# Fitting an antibody to a charged helical surface

A surface crowded with both positive and negative side chains poses a chemical problem: a group that complements one residue may repel its neighbor, and any charge removed from water needs a new partner. The site considered here, on a DUF2513 domain-containing protein from Pseudomonadota, is mostly helical and rich in arginine, lysine, aspartate and glutamate. The binder is an antibody Fv.

Target sequence: MKLDKDLVRQILLTIESNDQPPLGWMTLKIDGHSPEFVSYQVMQLHDAGFIVGEKLGGLNHFEWQPKRLTYKGHEFLDTVRDGEIWRRTKAGAEKAGVAGLGVLLELGKAYGKEVLKEKLGIELP

Starting antibody: VH: QVQLQESGAGLVKPSETLSLTCGVAGGSISLSEWSWIRQPPGKGLEWIGEIELDASKKYNPSLKSRVTISVDTSKSQFSLKLSSVTAADTAVYYCARRSSNSDGYSHLAYWGQGTLVTVSS VL: DIQMTQSPSILSASVGDRVTITCRASQSVDDALAWYQQKPGKAPTLVIYDASNLQSGVPSRFSGTESGTEFTLTISSLQPDDFATYYCQQDYSSPFTFGQGTKLEIK

Predicted starting complex, target first:
């Protein structure tokens, strides 16, 4: 199973949209993807430190559920939330042949600075 | 297969609000960005605005003061309101969806049939 | 706003001709450029995405190229079904502007 950039971003948005206290694990419902594939993304996001997640499956059942975003997960989502920044980030990653979430975050920061300069004339270090 | 259909009143009086709904079938409304585009009769295409995955909105600056785009996920509907209309707002209105599978820039891959809205007394 | 300028506005051609339609961006749009075909009374349909990639189901006689801020749609051998209006659109920076269109007519 591969890391799906768009699904990762959607999962983070879905977790953020939960207004309830993070007292329990969330069941994610994301159309167009198998439960196993969604669980794979949750596992990868947990391993990368973007979410607090847990393995709930056993020998014959693969399931991961998130509880909340970590601070790092919030930073990533806020960096790539904007669709223009996200699409440039994906295009840049494709051209450079890179796929890691850490590299996507750094690309997103660079394109975020570019968009701020274009739209508002703001330059950030 | 994603299918889009615009609906709403085809005739709107000047100074009133144009209101359209895009029905979405064959896909999840929460998995992509959704746009409104218009085309005055015999003229070119104009991008009106777009709603992002987190429900934030981007609008064409030329229309920003008059336009509202919204989504109702429970009804699988995407809506446009354009206030204070004039004859210049007469156009065919299209809803569209960006491709969800692009590894780069996404483009408007799915379009509705379009609906003509005429602004007239 | 990024302006997209298409040329020509009207192109007359015969079946079998090779035709070229040009779209120029007022500033860099990377390869975030799409070409759409629109027939009378119909919605636009995507032909080319990311400047040079052929959309699924589109005949291989269509191709797209880019050089800097200039983008070209080429139809290598016109068929009757290809007579339509063509629009480019940049998807790099909002507002995501369209060119004014090129009407491809039968000679």
């Amino acid at each position: 199973m591969k890391l799906d950039k768009d699904l990762v971003r959607q999962i983070l948005l879905t977790i953020e949209s939960n207004d309830q206290p993070p007292l329990g694990w969330m069941t994610l419902k994301i159309d167009g993807h198998s439960p196993e594939f969604v669980s794979y993304q949750v596992m990868q996001l947990h391993d990368a430190g973007f979410i607090v997640g847990e393995k709930l499956g056993g020998l014959n059942h693969f399931e991961w559920q998130p509880k909340r975003l970590t601070y790092k997960g919030h930073e990533f989502l806020d960096t790539v939330r904007d669709g223009e920044i996200w699409r440039r980030t994906k295009a840049g990653a494709e051209k450079a042949g890179v796929a890691g979430l850490g590299v996507l975050l750094e690309l997103g920061k660079a394109y975020g600075k570019e968009v701020l300069k274009e739209k508002l004339g703001i330059e950030l270090p | 297969q994603v299918q889009l259909q615009e609906s709403g009143a085809g005739l709107v009086k000047p100074s009133e609000t144009l209101s359209l709904t895009c029905g979405v079938a064959g896909g999840s409304i929460s998995l992509s960005e959704w746009s409104w585009i218009r085309q005055p009769p015999g003229k070119g295409l104009e991008w009106i605005g777009e709603i992002e995955l987190d429900a934030s909105k981007k609008y064409n600056p030329s229309l920003k003061s008059r336009v509202t785009i919204s989504v109702d996920t429970s009804k699988s509907q995407f809506s446009l309101k354009l206030s204070s209309v004039t004859a210049a707002d007469t156009a065919v209105y299209y809803c569209a969806r960006r491709s969800s599978n692009s590894d780069g820039y996404s483009h408007l891959a799915y379009w509705g049939q379009g609906t003509l809205v005429t602004v007239s007394s | 706003d990024i302006q997209m300028t298409q040329s020509p506005s009207i192109l007359s051609a015969s079946v079998g001709d090779r035709v070229t339609i040009t779209c120029r961006a007022s500033q860099s749009v990377d390869d975030a450029l799409a070409w759409y075909q629109q027939k009378p009374g119909k919605a636009p349909t995507l032909v080319i995405y990311d400047a040079s990639n052929l959309q699924s189901g589109v005949p291989s006689r269509f191709s797209g190229t880019e050089s800097g801020t200039e983008f070209t749609l080429t139809i290598s051998s016109l068929q009757p079904d290809d007579f339509a209006t063509y629009y480019c659109q940049q998807d790099y920076s909002s507002p995501f502007t369209f060119g004014q269109g090129t009407k491809l007519e039968i000679k």

All structures and binding effects described here are computed, not measured. Residues are numbered sequentially along each chain, without an antibody numbering scheme. Each candidate is built on and compared with the baseline, the best design up to that point.

## 1. Heavy-chain position 31

Changing heavy-chain leucine 31 to phenylalanine leaves predicted affinity about the same. Leucine rests against target Asp31, whereas the ring lies against target Gln10, Leu13 and Thr14. Heavy-chain Leu53 also gains contact with target Arg9. The altered packing brings no clear advantage, so the baseline stays.

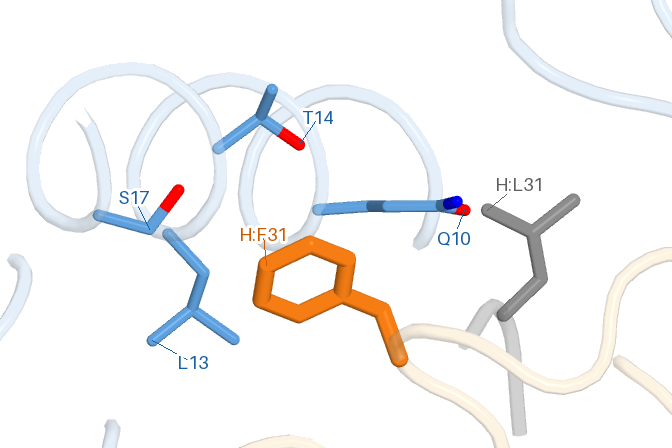
Heavy-chain leucine 31 (gray) to phenylalanine (orange), with target Gln10, Leu13, Thr14 and Ser17 (blue) and the old binder superimposed on the new pose. In every panel, a dashed line is a polar contact in that particular model; the text goes by what most predictions agree on, which may be fewer bonds.

## 2. Heavy-chain positions 58 and 98

This candidate combines heavy-chain lysine 58 to tyrosine with arginine 98 to tryptophan, and is expected to be a far weaker binder. In the baseline, the lysine forms salt bridges with target Asp82 and Glu84, while the arginine lies against target Arg87 despite their shared charge. The candidate cannot be placed reliably on the target. Lost charge pairing and added bulk are both plausible causes, and neither replacement is kept.

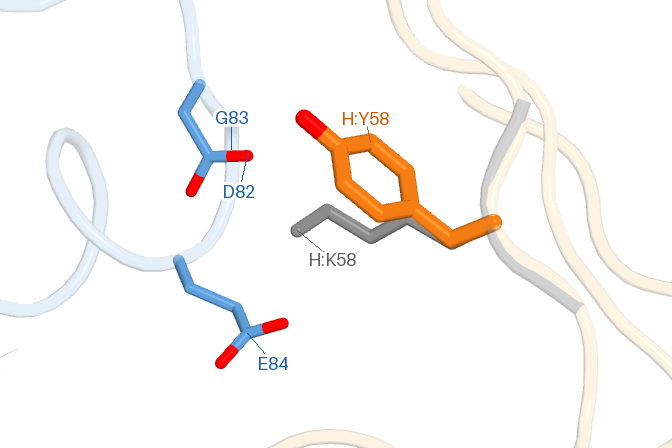
Heavy-chain lysine 58 to tyrosine, with the candidate superimposed on the earlier pose beside target Asp82, Gly83 and Glu84.

## 3. Heavy-chain position 104

For heavy-chain glycine 104 to aspartate, the predicted effect is negative. Glycine only grazes target Arg87, Lys90 and Ala91. Aspartate puts a carboxylate near target Glu94, and repulsion probably explains the result, even though heavy-chain Asp103 no longer holds its charge so close to that glutamate. Glycine stays.

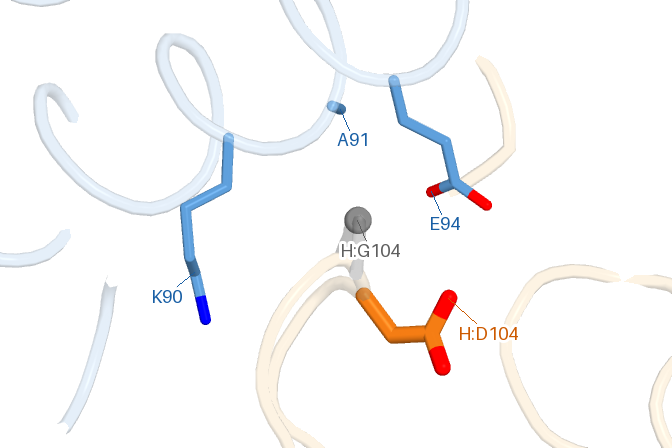
Heavy-chain glycine 104 to aspartate, with target Lys90, Ala91 and Glu94.

## 4. Heavy-chain position 54 and light-chain position 93

Together, heavy-chain aspartate 54 to proline and light-chain serine 93 to glycine are expected to reduce affinity. Proline trades a salt bridge with target Arg81 for contact with target Leu13, and glycine lacks the hydroxyl that bonds to target Lys119. A new salt bridge from heavy-chain Glu52 to target Arg9 apparently does not compensate. Both replacements also alter backbone flexibility, so either could contribute, and both are dropped.

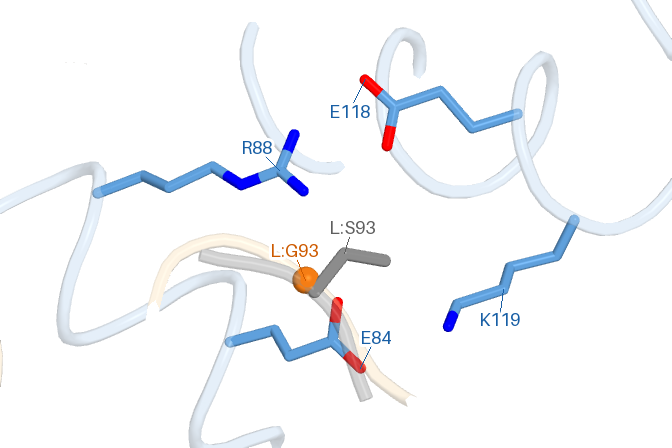
Light-chain serine 93 to glycine, with target Glu84, Arg88, Glu118 and Lys119.

## 5. Light-chain position 92

The calculation strongly disfavors light-chain tyrosine 92 to glutamine. Tyrosine lies against target Arg88, makes a backbone hydrogen bond to it, and also bonds to target Glu114. No dependable binding geometry emerges with glutamine, which presumably lacks the reach and flat surface to do the same work. Tyrosine is retained.

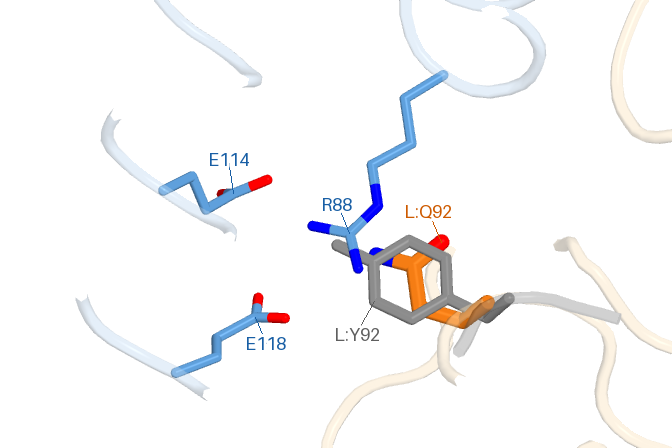
Light-chain tyrosine 92 to glutamine, with target Arg88, Glu114 and Glu118.

## 6. Heavy-chain position 102

Heavy-chain serine 102 to threonine ranks about level with the baseline. Serine makes only glancing contact with target Asp6 and Lys90, while threonine settles against Asp6. An extra methyl group beside a charged residue seems to offer little, and serine remains.

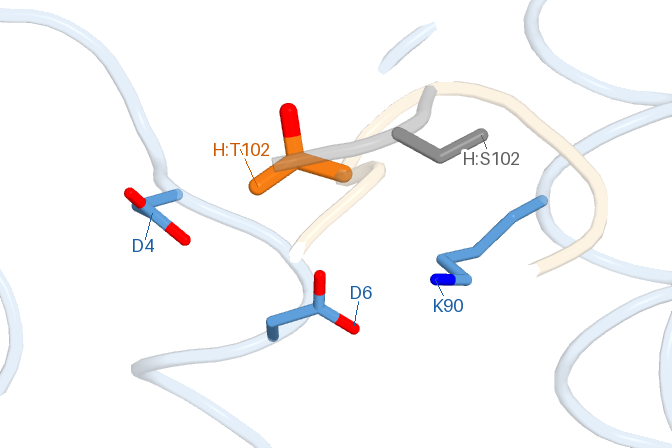
Heavy-chain serine 102 to threonine, with target Asp4, Asp6 and Lys90.

## 7. Heavy-chain position 52

A charge reversal, heavy-chain glutamate 52 to lysine, ranks lower. Glutamate scarcely meets target Gly83 and Arg87. Lysine gains a hydrogen bond to the backbone of target Arg81 but brings its positive charge near target Arg9. Repulsion likely outweighs the new bond, and the baseline keeps glutamate.

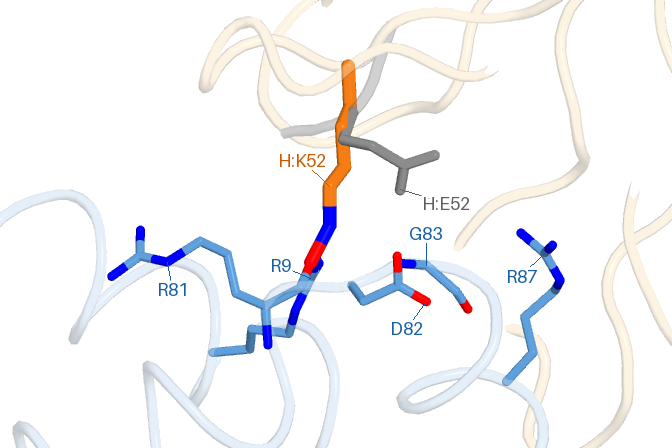
Heavy-chain glutamate 52 to lysine, with target Arg9, Arg81, Asp82, Gly83 and Arg87.

## 8. Heavy-chain position 54

The predicted effect of heavy-chain aspartate 54 to isoleucine is neutral. The salt bridge to target Arg81 disappears, but isoleucine and heavy-chain Ala55 both contact target Leu13, and heavy-chain Glu52 pairs with target Arg9. These exchanges appear to balance, suggesting that loss of the Arg81 bridge alone does not explain candidate 4. The replacement is not adopted.

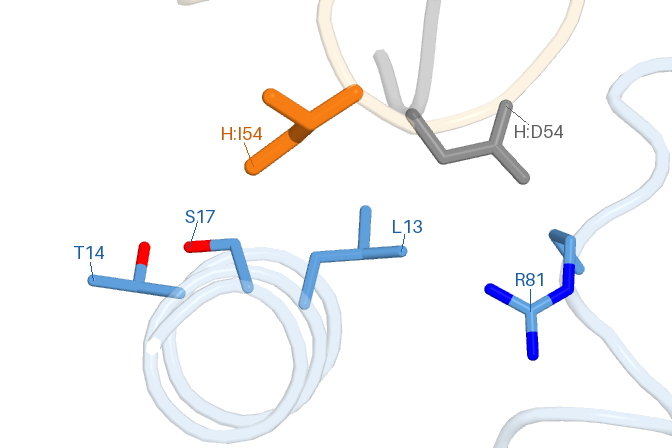
Heavy-chain aspartate 54 to isoleucine, with target Leu13, Thr14, Ser17 and Arg81.

## 9. Light-chain position 96

Light-chain phenylalanine 96 to tyrosine is expected to enhance affinity. Phenylalanine simply rests against target Glu84, whereas tyrosine hydrogen-bonds to both target Glu84 and Arg87. A hydroxyl can donate and accept hydrogen bonds, which probably suits this spot between opposite charges. Glu84 does lose its salt bridge with heavy-chain Lys58 and a hydrogen bond with light-chain Ser94. This candidate becomes the baseline.

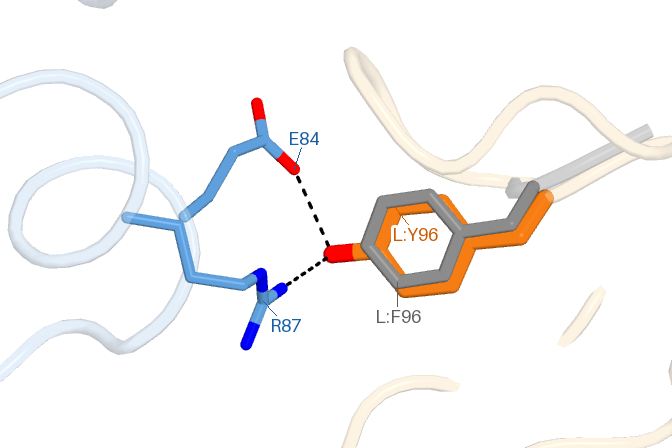
Light-chain phenylalanine 96 to tyrosine, with target Glu84 and Arg87.

## 10. Heavy-chain positions 98 and 101

Pairing heavy-chain arginine 98 to phenylalanine with asparagine 101 to aspartate gives a candidate that ranks far lower. Phenylalanine does not maintain arginine's contact with target Arg87, and position 101 loses its backbone hydrogen bond to target Lys90. Heavy-chain Ser102 also loses its bonds to target Asp4 and Lys5. Although bonds to target Glu84 return, the pattern suggests a disturbed CDR-H3 loop. Neither replacement can be blamed alone, and neither is kept.

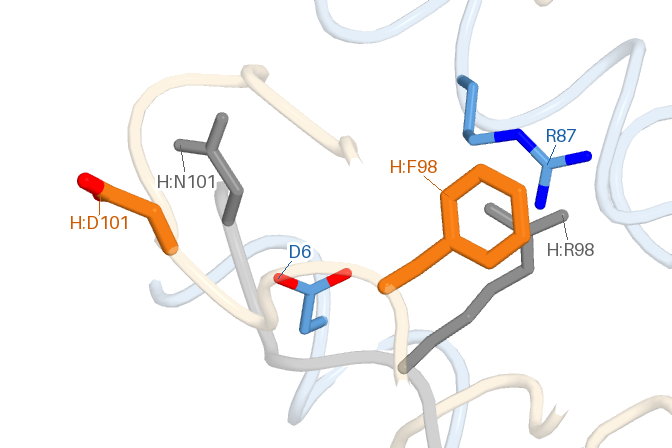
Heavy-chain arginine 98 to phenylalanine and asparagine 101 to aspartate, with target Asp6 and Arg87.

## 11. Heavy-chain positions 101 and 104

Heavy-chain asparagine 101 to serine plus glycine 104 to glutamate has a strongly negative predicted effect. The backbone bond to target Lys90 is again lost, and glutamate approaches target Glu94, echoing the likely repulsion in candidate 3. Neighboring loop residues give up contacts with target Asp4, Asp6 and Arg87. The share of each replacement is unresolved, and the baseline stands.

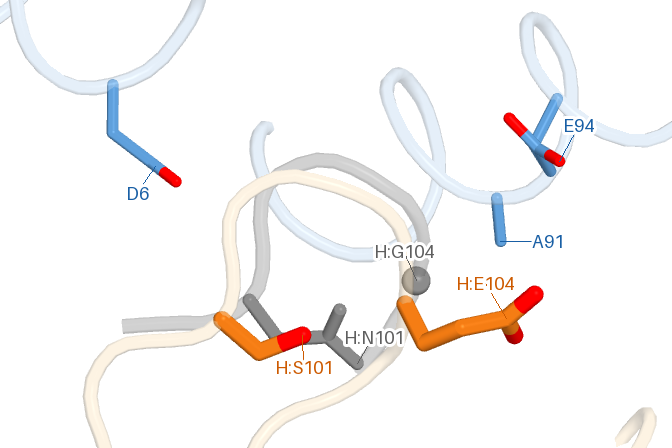
Heavy-chain asparagine 101 to serine and glycine 104 to glutamate, with target Asp6, Ala91 and Glu94.

## 12. Light-chain position 93

With light-chain serine 93 to glutamate, the antibody is expected to be a weaker binder. Serine hydrogen-bonds to target Lys119. Glutamate could in principle pair with that lysine, but instead sits near target Glu118, apparently exchanging a bond for a repulsion. Serine stays.

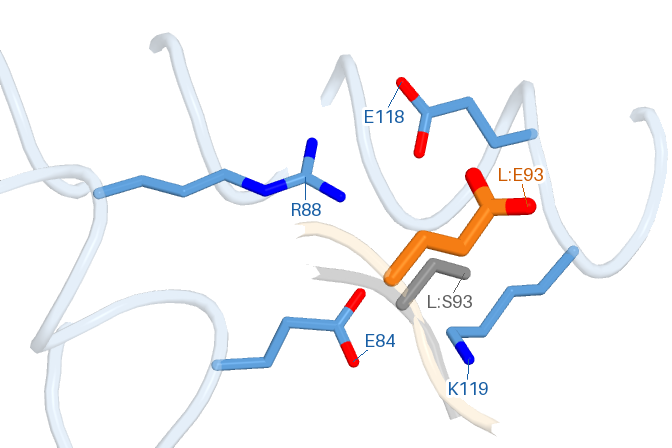
Light-chain serine 93 to glutamate, with target Glu84, Arg88, Glu118 and Lys119.

## 13. Heavy-chain positions 30 and 31

The combination of heavy-chain serine 30 to arginine and leucine 31 to phenylalanine is favored by the calculation. Serine has no stable target contact, and arginine only brushes target Ser17. Leucine in this baseline hardly reaches target Gln10 and Thr14, while phenylalanine packs against Gln10 and Leu13.

Heavy-chain Glu50 and Glu52 gain salt bridges to target Arg87 and Arg9, respectively, and heavy-chain Asp54 exchanges packing for a backbone bond to target Arg81. Some contacts with target Leu13 and Asp6 are lost. The benefit may come from this wider adjustment. Phenylalanine alone is neutral on the earlier baseline and arginine is never tested alone, so credit belongs to the pair. Both enter the baseline.

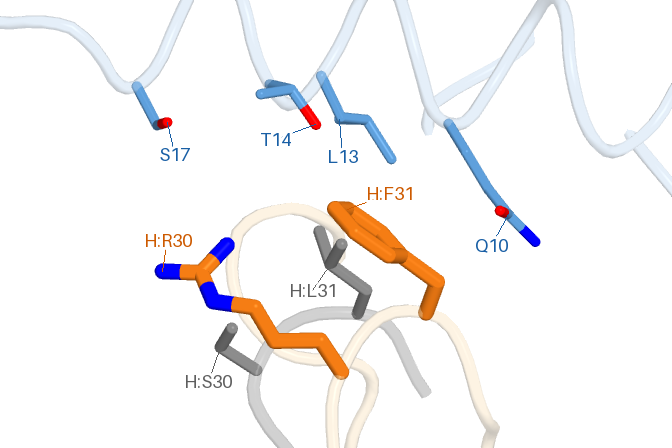
Heavy-chain serine 30 to arginine and leucine 31 to phenylalanine, with target Gln10, Leu13, Thr14 and Ser17.

## 14. Heavy-chain positions 98 and 105

Changing heavy-chain arginine 98 to glutamine and tyrosine 105 to glutamate is expected to reduce affinity greatly. Arginine contacts target Arg87, and the tyrosine spreads across target Arg87, Arg88 and Ala91. Neither new side chain holds a lasting contact, and bonds elsewhere to target Arg81, Arg87 and Lys90 disappear. Lost packing against this helix is a likely cause, and the pair is discarded.

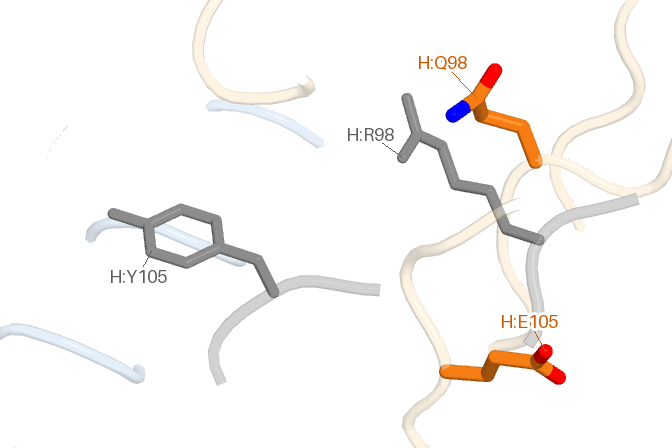
Heavy-chain arginine 98 to glutamine and tyrosine 105 to glutamate, with the old binder superimposed on the new pose.

## What this target wants from a binder

Candidate 13 ranks highest and is expected to be a far stronger binder than the starting antibody, with a confidently modelled interface. It carries heavy-chain Arg30 and Phe31 and light-chain Tyr96.

Final antibody: VH: QVQLQESGAGLVKPSETLSLTCGVAGGSIRFSEWSWIRQPPGKGLEWIGEIELDASKKYNPSLKSRVTISVDTSKSQFSLKLSSVTAADTAVYYCARRSSNSDGYSHLAYWGQGTLVTVSS VL: DIQMTQSPSILSASVGDRVTITCRASQSVDDALAWYQQKPGKAPTLVIYDASNLQSGVPSRFSGTESGTEFTLTISSLQPDDFATYYCQQDYSSPYTFGQGTKLEIK

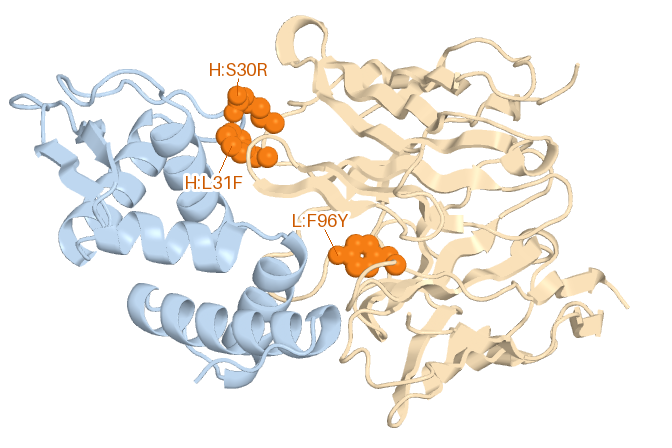
The final complex, with the target in pale blue, the binder in pale orange and side chains that differ from the start as orange spheres.

The predictions favor tyrosines along the target helix bearing Glu84, Arg87 and Arg88: light-chain Tyr96 for hydrogen bonds, light-chain Tyr92 for bonds and packing, and heavy-chain Tyr105 for packing. Around them, the preferred design matches charges locally. Heavy-chain Glu33 and Glu50 meet target Arg87, heavy-chain Glu52 meets target Arg9, heavy-chain Lys58 meets target Asp82, and light-chain Asp30 and Asp31 meet target Lys95.

The calculations also favor heavy-chain Arg30 and Phe31 together, a small hydroxyl side chain at light-chain 93 and glycine at heavy-chain 104. They support retaining heavy-chain Lys58, Arg98, Asn101 and Tyr105, though only paired replacements test these. Heavy-chain 54 tolerates isoleucine, and 102 tolerates threonine.

They disfavor acids at heavy-chain 104 and light-chain 93, near target Glu94 and Glu118, and lysine at heavy-chain 52, near target Arg9. Yet neighboring like charges are not always worth removing: heavy-chain Arg98 lies against target Arg87, and every candidate that replaces it ranks far lower.